Interviewer: What is the target, and which two sequences do we begin with?
Target: MSDKTDPAMLPEVTFSTFVLSLASSALVHLGEVPNPETGSVACNEVLARNAIDVLTMLDDKTRNGLTPEESKLIRDVLYELRMKFVARS
Starting binder: SVIEDLEKLLKFVASGAPVKEIKKAYKSLMKKAYGDEEIGKKIVDKFFKEVMEEAKKEKLNEKEIRKKLKKNLGETFLGGLALQNQ

The two are predicted to dock like this:
């Protein structure tokens, strides 16, 4: 019994959607949005920092390889997530 | 901003907002994230077309459709969260 139809229901992964998935993880761990599996709002500073660090590494490694739109996205996301992190620390 | 749109989408999904509202929020987010309305719209329209086709085949009601959206969007945007909890 195979569930081969389930993968066809996912959007394509792009740099932009990957950045958004890491930002989502940061937001959940910052307590800004509920965890969809628990329904609870909880802060986990270590995991929030980890998600921001992954985004920082991507920004560093892709410095010259991004379109202007991709660069703006990751830089804008990092700015706001860092501000939220500092405000809660 | 993109973060404001992302927060709105995630809160709508978590709270079980109507499918139409989730779709609107997702479109707004993708337009800003890609900086290209047509690419963002095409991605969202394709995603929702596939979800609704599956829902029709399985005869899902609105509540069941929202549960499916929560799972699929969670896998798209919150996959890192699921891995961190494992």
């Amino acid at each position: 019994m195979s569930d081969k139809t389930d993968p066809a229901m996912l959007p394509e992964v792009t740099f932009s959607t990957f950045v958004l998935s890491l930002a989502s993880s940061a937001l959940v761990h910052l307590g800004e949005v509920p965890n969809p599996e628990t329904g609870s709002v909880a802060c986990n500073e270590v995991l929030a920092r980890n998600a921001i660090d992954v985004l920082t590494m991507l920004d560093d490694k892709t410095r010259n390889g991004l379109t202007p739109e991709e660069s703006k996205l990751i830089r804008d996301v990092l700015y706001e997530l860092r501000m939220k992190f500092v405000a809660r620390s | 901003s993109v973060i404001e749109d992302l927060e709105k989408l995630l809160k709508f999904v978590a709270s079980g907002a109507p499918v139409k509202e989730i779709k609107k929020a997702y479109k707004s987010l993708m337009k800003k994230a890609y900086g290209d309305e047509e690419i963002g719209k095409k991605i969202v329209d394709k995603f929702f077309k596939e979800v609704m086709e599956e829902a029709k085949k399985e005869k899902l009601n609105e509540k069941e459709i929202r549960k499916k959206l929560k799972k699929n969007l969670g896998e798209t945007f919150l996959g890192g969260l699921a891995l961190q909890n494992q």

Designer: The target is a bacterial DUF1844 domain-containing protein, and the binder is a small protein of four helices. Every structure and every binding outcome we discuss is computed; none is a laboratory measurement.

Interviewer: What does the target's site look like?

Designer: It is mostly helical and largely greasy. L20, A23, L27, L73, V77 and L81 offer nonpolar surface, with charged E80 and K84 nearby. Two loop regions add to it: one around M9, L10 and P11, the other running from E32 through V33, P34 and P36. In the starting model, the binder's helix 1 lies along L27, V77 and V33, helix 3 meets M9, and helix 4 reaches from P11 to P36.

Interviewer: The first mutant carries V2->I in helix 1 and L78->F in helix 4. I'd welcome your opinion on whether this pair pushes the affinity of the binder up or down.

Designer: Down, by the prediction, so the starting design remains the working design. I2 rests on the target's L73 just as V2 did. F78 keeps L78's contacts with S24 and P36 and adds V28, while the binder's K70 lets go of P36. The contacts don't explain the drop, since the edited residues lose nothing.

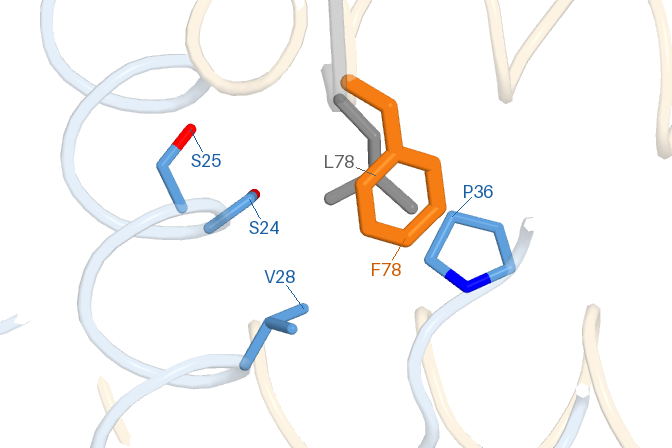
L78->F in the first mutant, with the old side chain in gray, the new one in orange and the target's S24, S25, V28 and P36 in blue. These views use one predicted model apiece and draw its polar contacts as dashes; some don't hold up in repeat predictions, and the text doesn't count them.

Interviewer: Next, two edits in helix 3: F47->Y and E54->A. Does this mutant bring about stronger binding than that of the working design?

Designer: No, the predicted binding weakens, and neither edit is kept. F47 sits against the target's M9 and P11. Y47 holds both, reaches L10 and gains a side-chain hydrogen bond to the backbone of M9. A54 still touches M9, as E54 did. Elsewhere, the binder's L78 loses S24. An added hydrogen bond plainly doesn't guarantee a gain, but the contacts don't show what outweighs it.

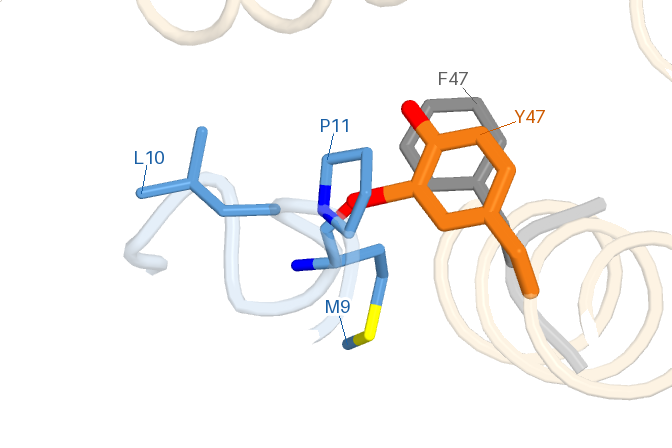
F47->Y beside the target's M9, L10 and P11.

Interviewer: Now E7->Y in helix 1 with F77->Q in helix 4. In the computational model, does the pair tighten or loosen the complex with the target?

Designer: It loosens the modelled complex badly, and the working design stands. E7 lies along the target's L27 and V33, with a salt bridge to K84 but a like charge, E32, close by. Y7 keeps V33, touches E32, and loses both L27 and the salt bridge. F77 packs against L20; Q77 has only a faint contact with S21. A likely factor is that polar glutamine is a poor partner for a leucine surface, though the two edits can't be separated.

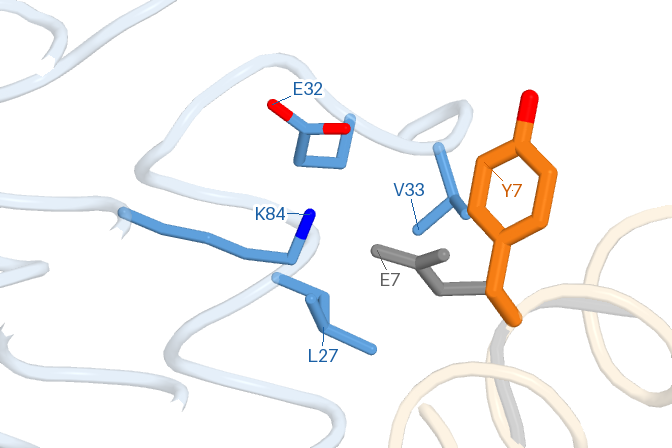
E7->Y with the target's L27, E32, V33 and K84.

Interviewer: The next mutant has K11->Y in helix 1 and A33->Q in helix 2. Would you expect affinity to go up or down?

Designer: Down, and by a large predicted margin; both edits are dropped. Before the change, K11 lies against the target's V33 and A33 against L73. Afterwards the model can't place either new side chain reliably, so there are no new contacts to interpret. Perhaps glutamine is too large and polar for the spot where a small alanine meets L73, but the result belongs to the pair.

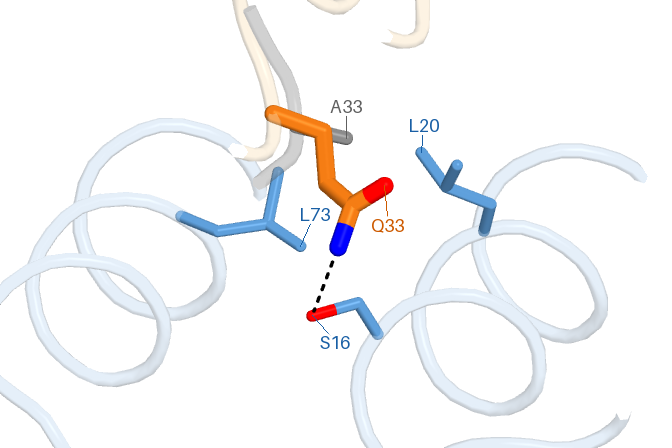
A33->Q near the target's S16, L20 and L73.

Interviewer: Position 7 again, this time E7->I, together with N72->F in helix 4. Does this bring about stronger binding than the working design?

Designer: Yes, stronger binding is predicted, and both edits go into the working design. I7 keeps E7's contacts with the target's L27 and V33 while giving up the salt bridge to K84 and the closeness to E32. N72 only grazes M9 and L10, whereas F72 packs against both. A14 loses its contact with P34. The likely theme is nonpolar side chains suiting nonpolar surface, though the shares of the two edits are unknown.

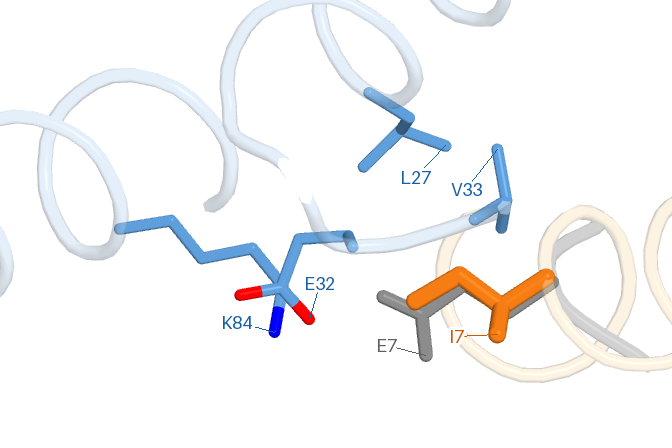
E7->I with the target's L27, E32, V33 and K84.

Interviewer: From that new working design, take Q84->I and N85->Q, both near the end of helix 4. Does the model show a tighter or a looser complex?

Designer: Neither; predicted binding is about the same, and the working design doesn't change. Q84 touches the target's L47 and hydrogen-bonds to its backbone. I84 loses that bond but packs against S25, L47, A51 and V54. Q85, like N85, makes only light contact with H29, N35 and L47. The extra nonpolar contact may roughly pay for the lost hydrogen bond.

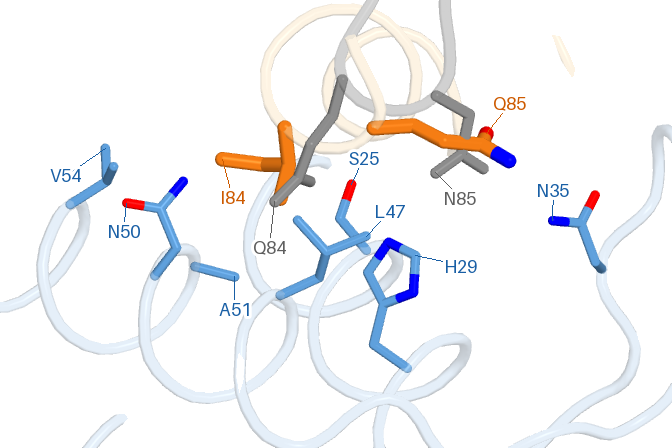
Q84->I and N85->Q among the target's S25, H29, N35, L47, N50, A51 and V54.

Interviewer: Now A14->L in helix 1, and L78->F again in helix 4. Up or down?

Designer: Up, according to the prediction, and both edits are carried forward. A14 has only a slight touch on the target's P34 and P36; L14 packs firmly on both. F78 keeps S24 and P36 and adds V33. Larger nonpolar side chains probably cover this proline-rich edge better. L78->F came out worse alongside V2->I in the starting design, so its value seems to depend on its company.

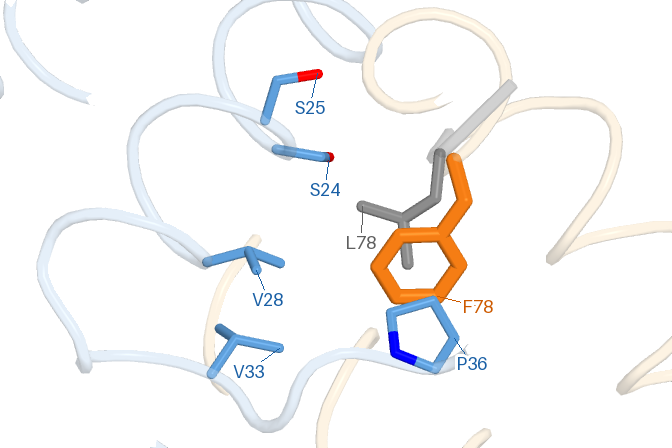
L78->F with the target's S24, S25, V28, V33 and P36.

Interviewer: Next, I3->L in helix 1 and F77->V in helix 4. Does this mutant bind more strongly than the working design?

Designer: No, it is predicted to bind more weakly, and the edits are set aside. L3 keeps I3's contacts with the target's L27, V77, E80 and L81, and adds K84. Next to it, E4 loses its salt bridge with K84. V77 retains a hydrogen bond from its own backbone to S24 but no longer touches L20. Valine is smaller than phenylalanine, which may explain that missing contact and some of the loss.

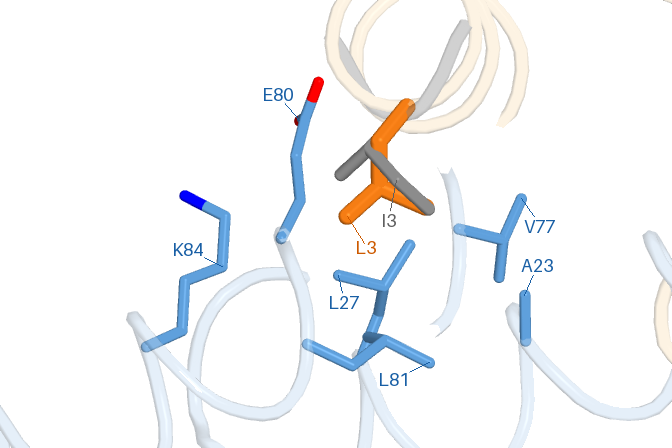
I3->L with the target's A23, L27, V77, E80, L81 and K84.

Interviewer: Take E4->M in helix 1 with T76->V in helix 4. Does the computed complex tighten or loosen?

Designer: Neither, as far as the model can tell; it is about even, and the working design stays. E4 has a salt bridge with the target's K84 but sits near E80, which is also negative. M4 gives up both interactions and only brushes K84. V76 packs against P11 as T76 did. Losing an attraction and a repulsion together may leave little net change.

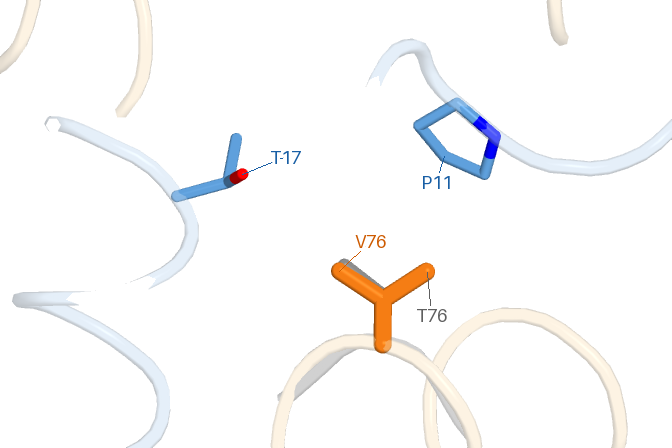
T76->V near the target's P11 and T17.

Interviewer: The next mutant pairs E54->V in helix 3 with F78->I in helix 4. What is your opinion on the direction of affinity?

Designer: Down, in the prediction, so F78 and E54 remain. V54 still packs against the target's M9, as E54 did. F78 spans S24, V33 and P36, while I78 keeps only P36. The smaller side chain probably covers less of this patch, though E54->V could also contribute.

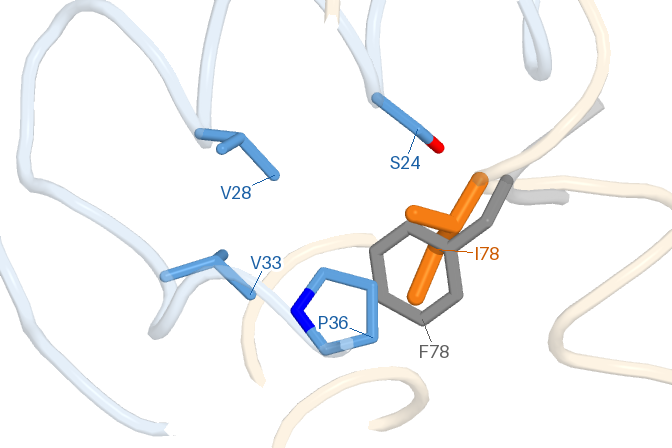
F78->I with the target's S24, V28, V33 and P36.

Interviewer: Now E50->L in helix 3 and G80->D in helix 4. Is stronger binding the result?

Designer: No, predicted binding weakens greatly, and the working design is retained. E50 packs against the target's A8, and G80 lies lightly against S21, L22 and S25. With the edits, the model gives no trustworthy placement for either residue. A charged aspartate may sit badly beside that mostly uncharged surface, but nothing here separates it from E50->L.

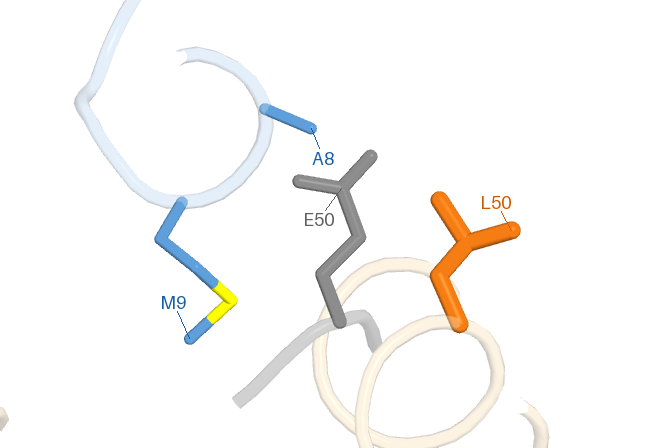
E50->L laid onto the earlier design's pose, with the target's A8 and M9.

Interviewer: Consider L10->G in helix 1 with Y26->I in helix 2. Does the pair tighten or loosen the modelled complex?

Designer: It loosens it severely, and neither edit is adopted. L10 packs against the target's S24 and V33; G10 retains only a trace of contact with V33. Y26 has a light touch on P11, and I26 has no lasting contact. The binder's F47 also loses P11, and E4 loses its salt bridge with K84. Glycine has no side chain to fill L10's place, a likely contributor.

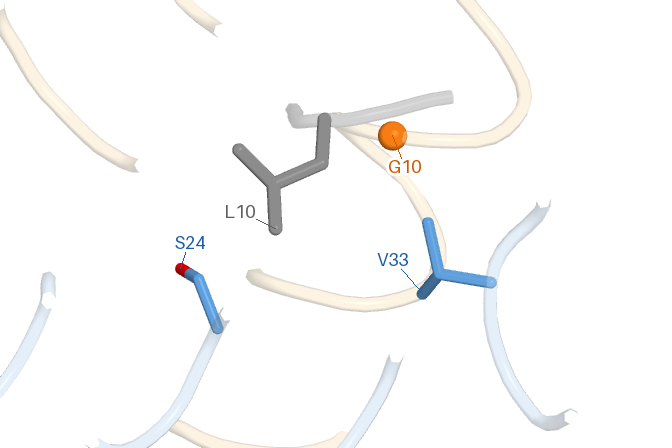
L10->G beside the target's S24 and V33.

Interviewer: Next are L83->I and Q84->V, neighbours in helix 4. Up or down?

Designer: Neither direction, it seems: the prediction is about level, and the working design is unchanged. L83 has no steady contact with the target, while I83 packs against F18 and L22. Q84's side chain hydrogen-bonds to N50 and to the backbone of L47. V84 gives those up for packing on S25 and A51, plus a hydrogen bond from its own backbone to N50. The gains and losses may offset each other.

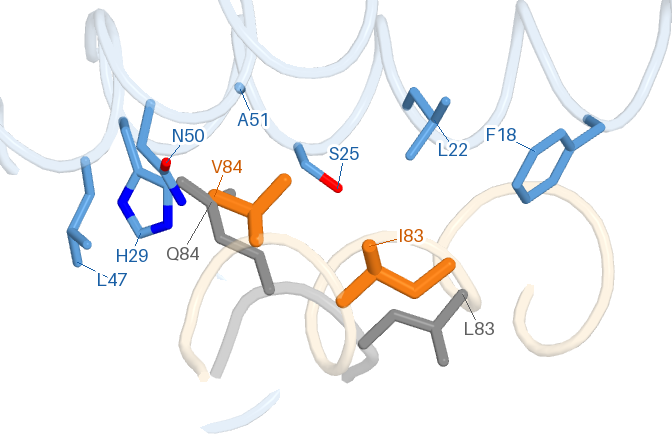
L83->I and Q84->V with the target's F18, L22, S25, H29, L47, N50 and A51.

Interviewer: Now E4->D and L14->Y, both in helix 1. Does this mutant surpass the working design?

Designer: No, weaker binding is predicted, and L14 and E4 stay. Y14 keeps the target's P34 and P36, adds G39 and hydrogen-bonds to G39's backbone. D4 remains near the like-charged E80 but loses the salt bridge with K84. Aspartate is shorter than glutamate, so it may keep the repulsion without the attraction. The added contacts at Y14 don't rescue the pair.

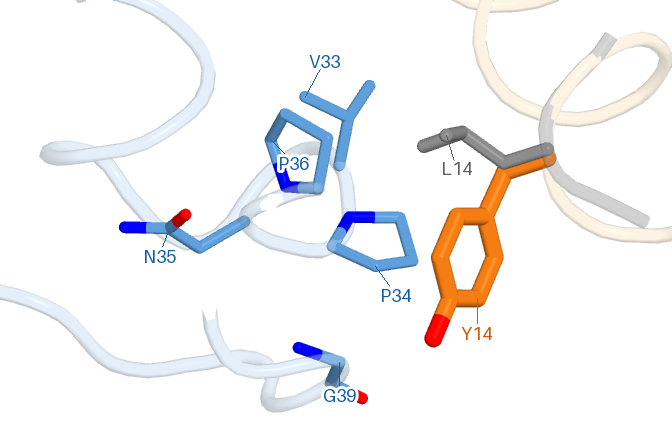
L14->Y with the target's V33, P34, N35, P36 and G39.

Interviewer: The next edits are I7->A in helix 1 and F78->V in helix 4. Is the computed complex tighter or looser?

Designer: Much looser, by the prediction, and the working design holds. I7 packs against the target's L27 and V33; A7 barely reaches them. F78 loses S24 and V33 on becoming V78, keeping P36. The binder's I3 also loses L27, and E4 its salt bridge with K84. Both edits shrink nonpolar side chains, which probably leaves this surface poorly covered.

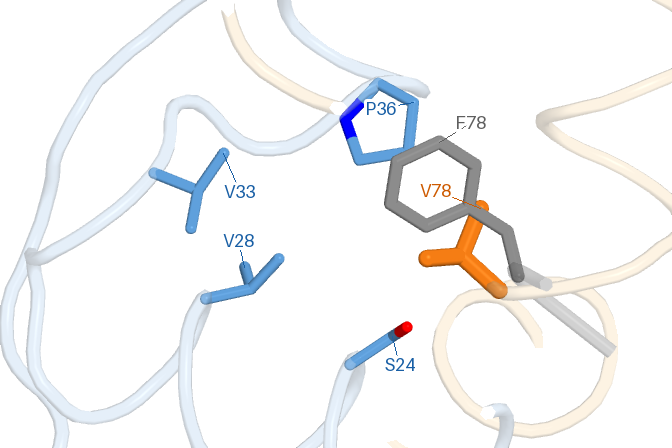
F78->V with the target's S24, V28, V33 and P36.

Interviewer: What about G80->F and N85->K in helix 4? Which way does affinity go?

Designer: Neither up nor down to any clear degree in the prediction, so they aren't carried forward. G80 is only lightly in contact with the target. F80 packs against L22, S25 and A51, and its backbone hydrogen-bonds to S21. K85 loses N85's faint contact with E37. Added bulk at position 80 appears tolerable here, but the contacts don't explain why it brings no gain.

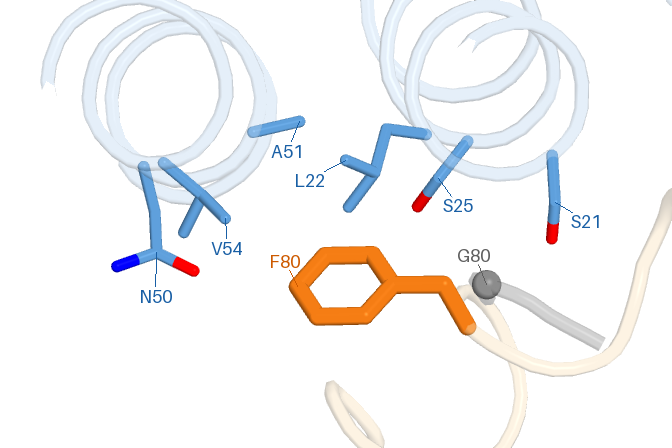
G80->F with the target's S21, L22, S25, N50, A51 and V54.

Interviewer: Now I3->Y in helix 1 with Q84->I in helix 4. Does binding become stronger?

Designer: No, it is predicted to become far weaker, and both edits are rejected. Y3 keeps the target's L27, E80 and L81 but loses V77. I84 packs against A51 and gives up Q84's hydrogen bonds to N50 and L47's backbone. E4's salt bridge with K84 disappears too. Q84->I was roughly neutral beside N85->Q in an earlier working design, so suspicion falls on the bulkier, more polar Y3, without proof.

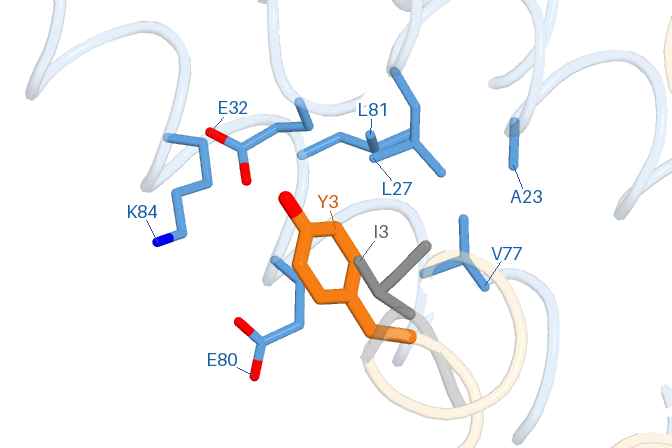
I3->Y with the target's A23, L27, E32, V77, E80, L81 and K84.

Interviewer: And E4->R in helix 1 with L29->F in helix 2: does the model tighten or loosen?

Designer: It loosens sharply, and the working design is kept. R4 has only a faint contact with the target's E80 and no salt bridge with K84. F29 still packs against L20, as L29 did. Around them, the binder's I3 loses L81, L6 loses A23 and A33 loses L73. Placing a positive arginine near positive K84 may hurt, though L29->F could share the blame.

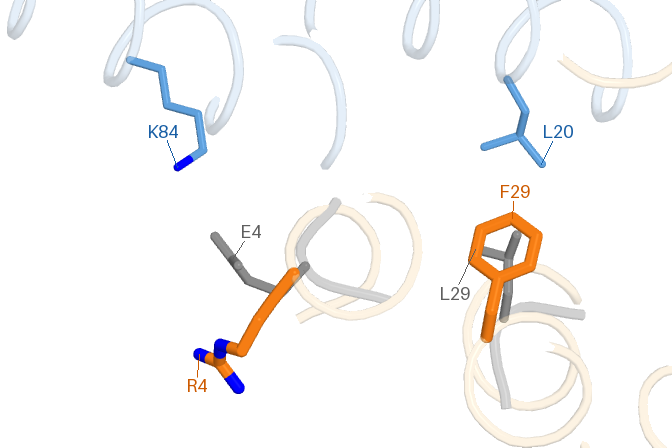
E4->R and L29->F with the target's L20 and K84.

Interviewer: Which design stands as the overall best?

Designer: The one carrying E7->I, N72->F, A14->L and L78->F. It is predicted to bind far better than the starting design, though whether it truly binds is unknown.
Final binder: SVIEDLIKLLKFVLSGAPVKEIKKAYKSLMKKAYGDEEIGKKIVDKFFKEVMEEAKKEKLNEKEIRKKLKKFLGETFFGGLALQNQ

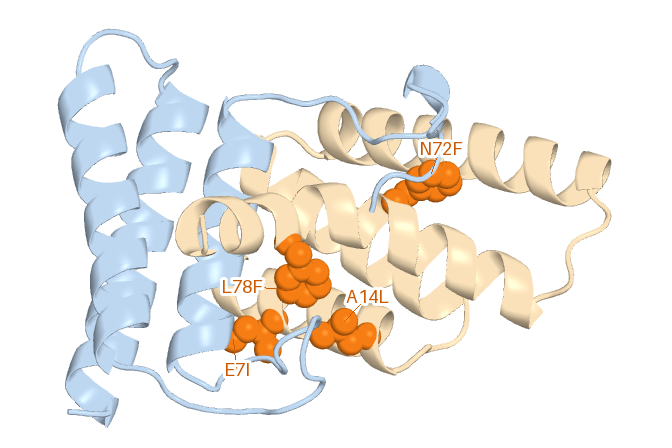
The whole final complex, with the target in pale blue, the binder in pale orange and the side chains that differ from the start as orange spheres.

Interviewer: So what does this target want from a binder?

Designer: The predictions favor a continuous nonpolar face with well-fitted sizes. In helix 1, I3 suits the target's L27, V77 and L81; I7 covers L27 and V33; L10 meets S24 and V33; and L14 covers P34 and P36. Mutants that altered these residues in the final background all fared worse, though always with a second edit.

In helix 4, F72 serves M9 and L10, F77 meets L20, and F78 spans S24, V33 and P36. Avoid shrinking F78 or replacing F77 with something smaller or polar. In helix 3, F47 against M9 and P11 looks preferable to tyrosine, again with a paired edit leaving doubt.

Near K84, a negative residue at position 4 makes sense, but E4->M was tolerated, so the salt bridge isn't clearly essential. Arginine there is a risk. Position 84 accepts either hydrogen bonding or nonpolar packing in some pairings, and position 80 tolerates phenylalanine, while aspartate there was part of a failed pair.

Above all, don't judge an edit by added contacts alone. Y47 and Y14 both gained hydrogen bonds in mutants predicted to bind less well.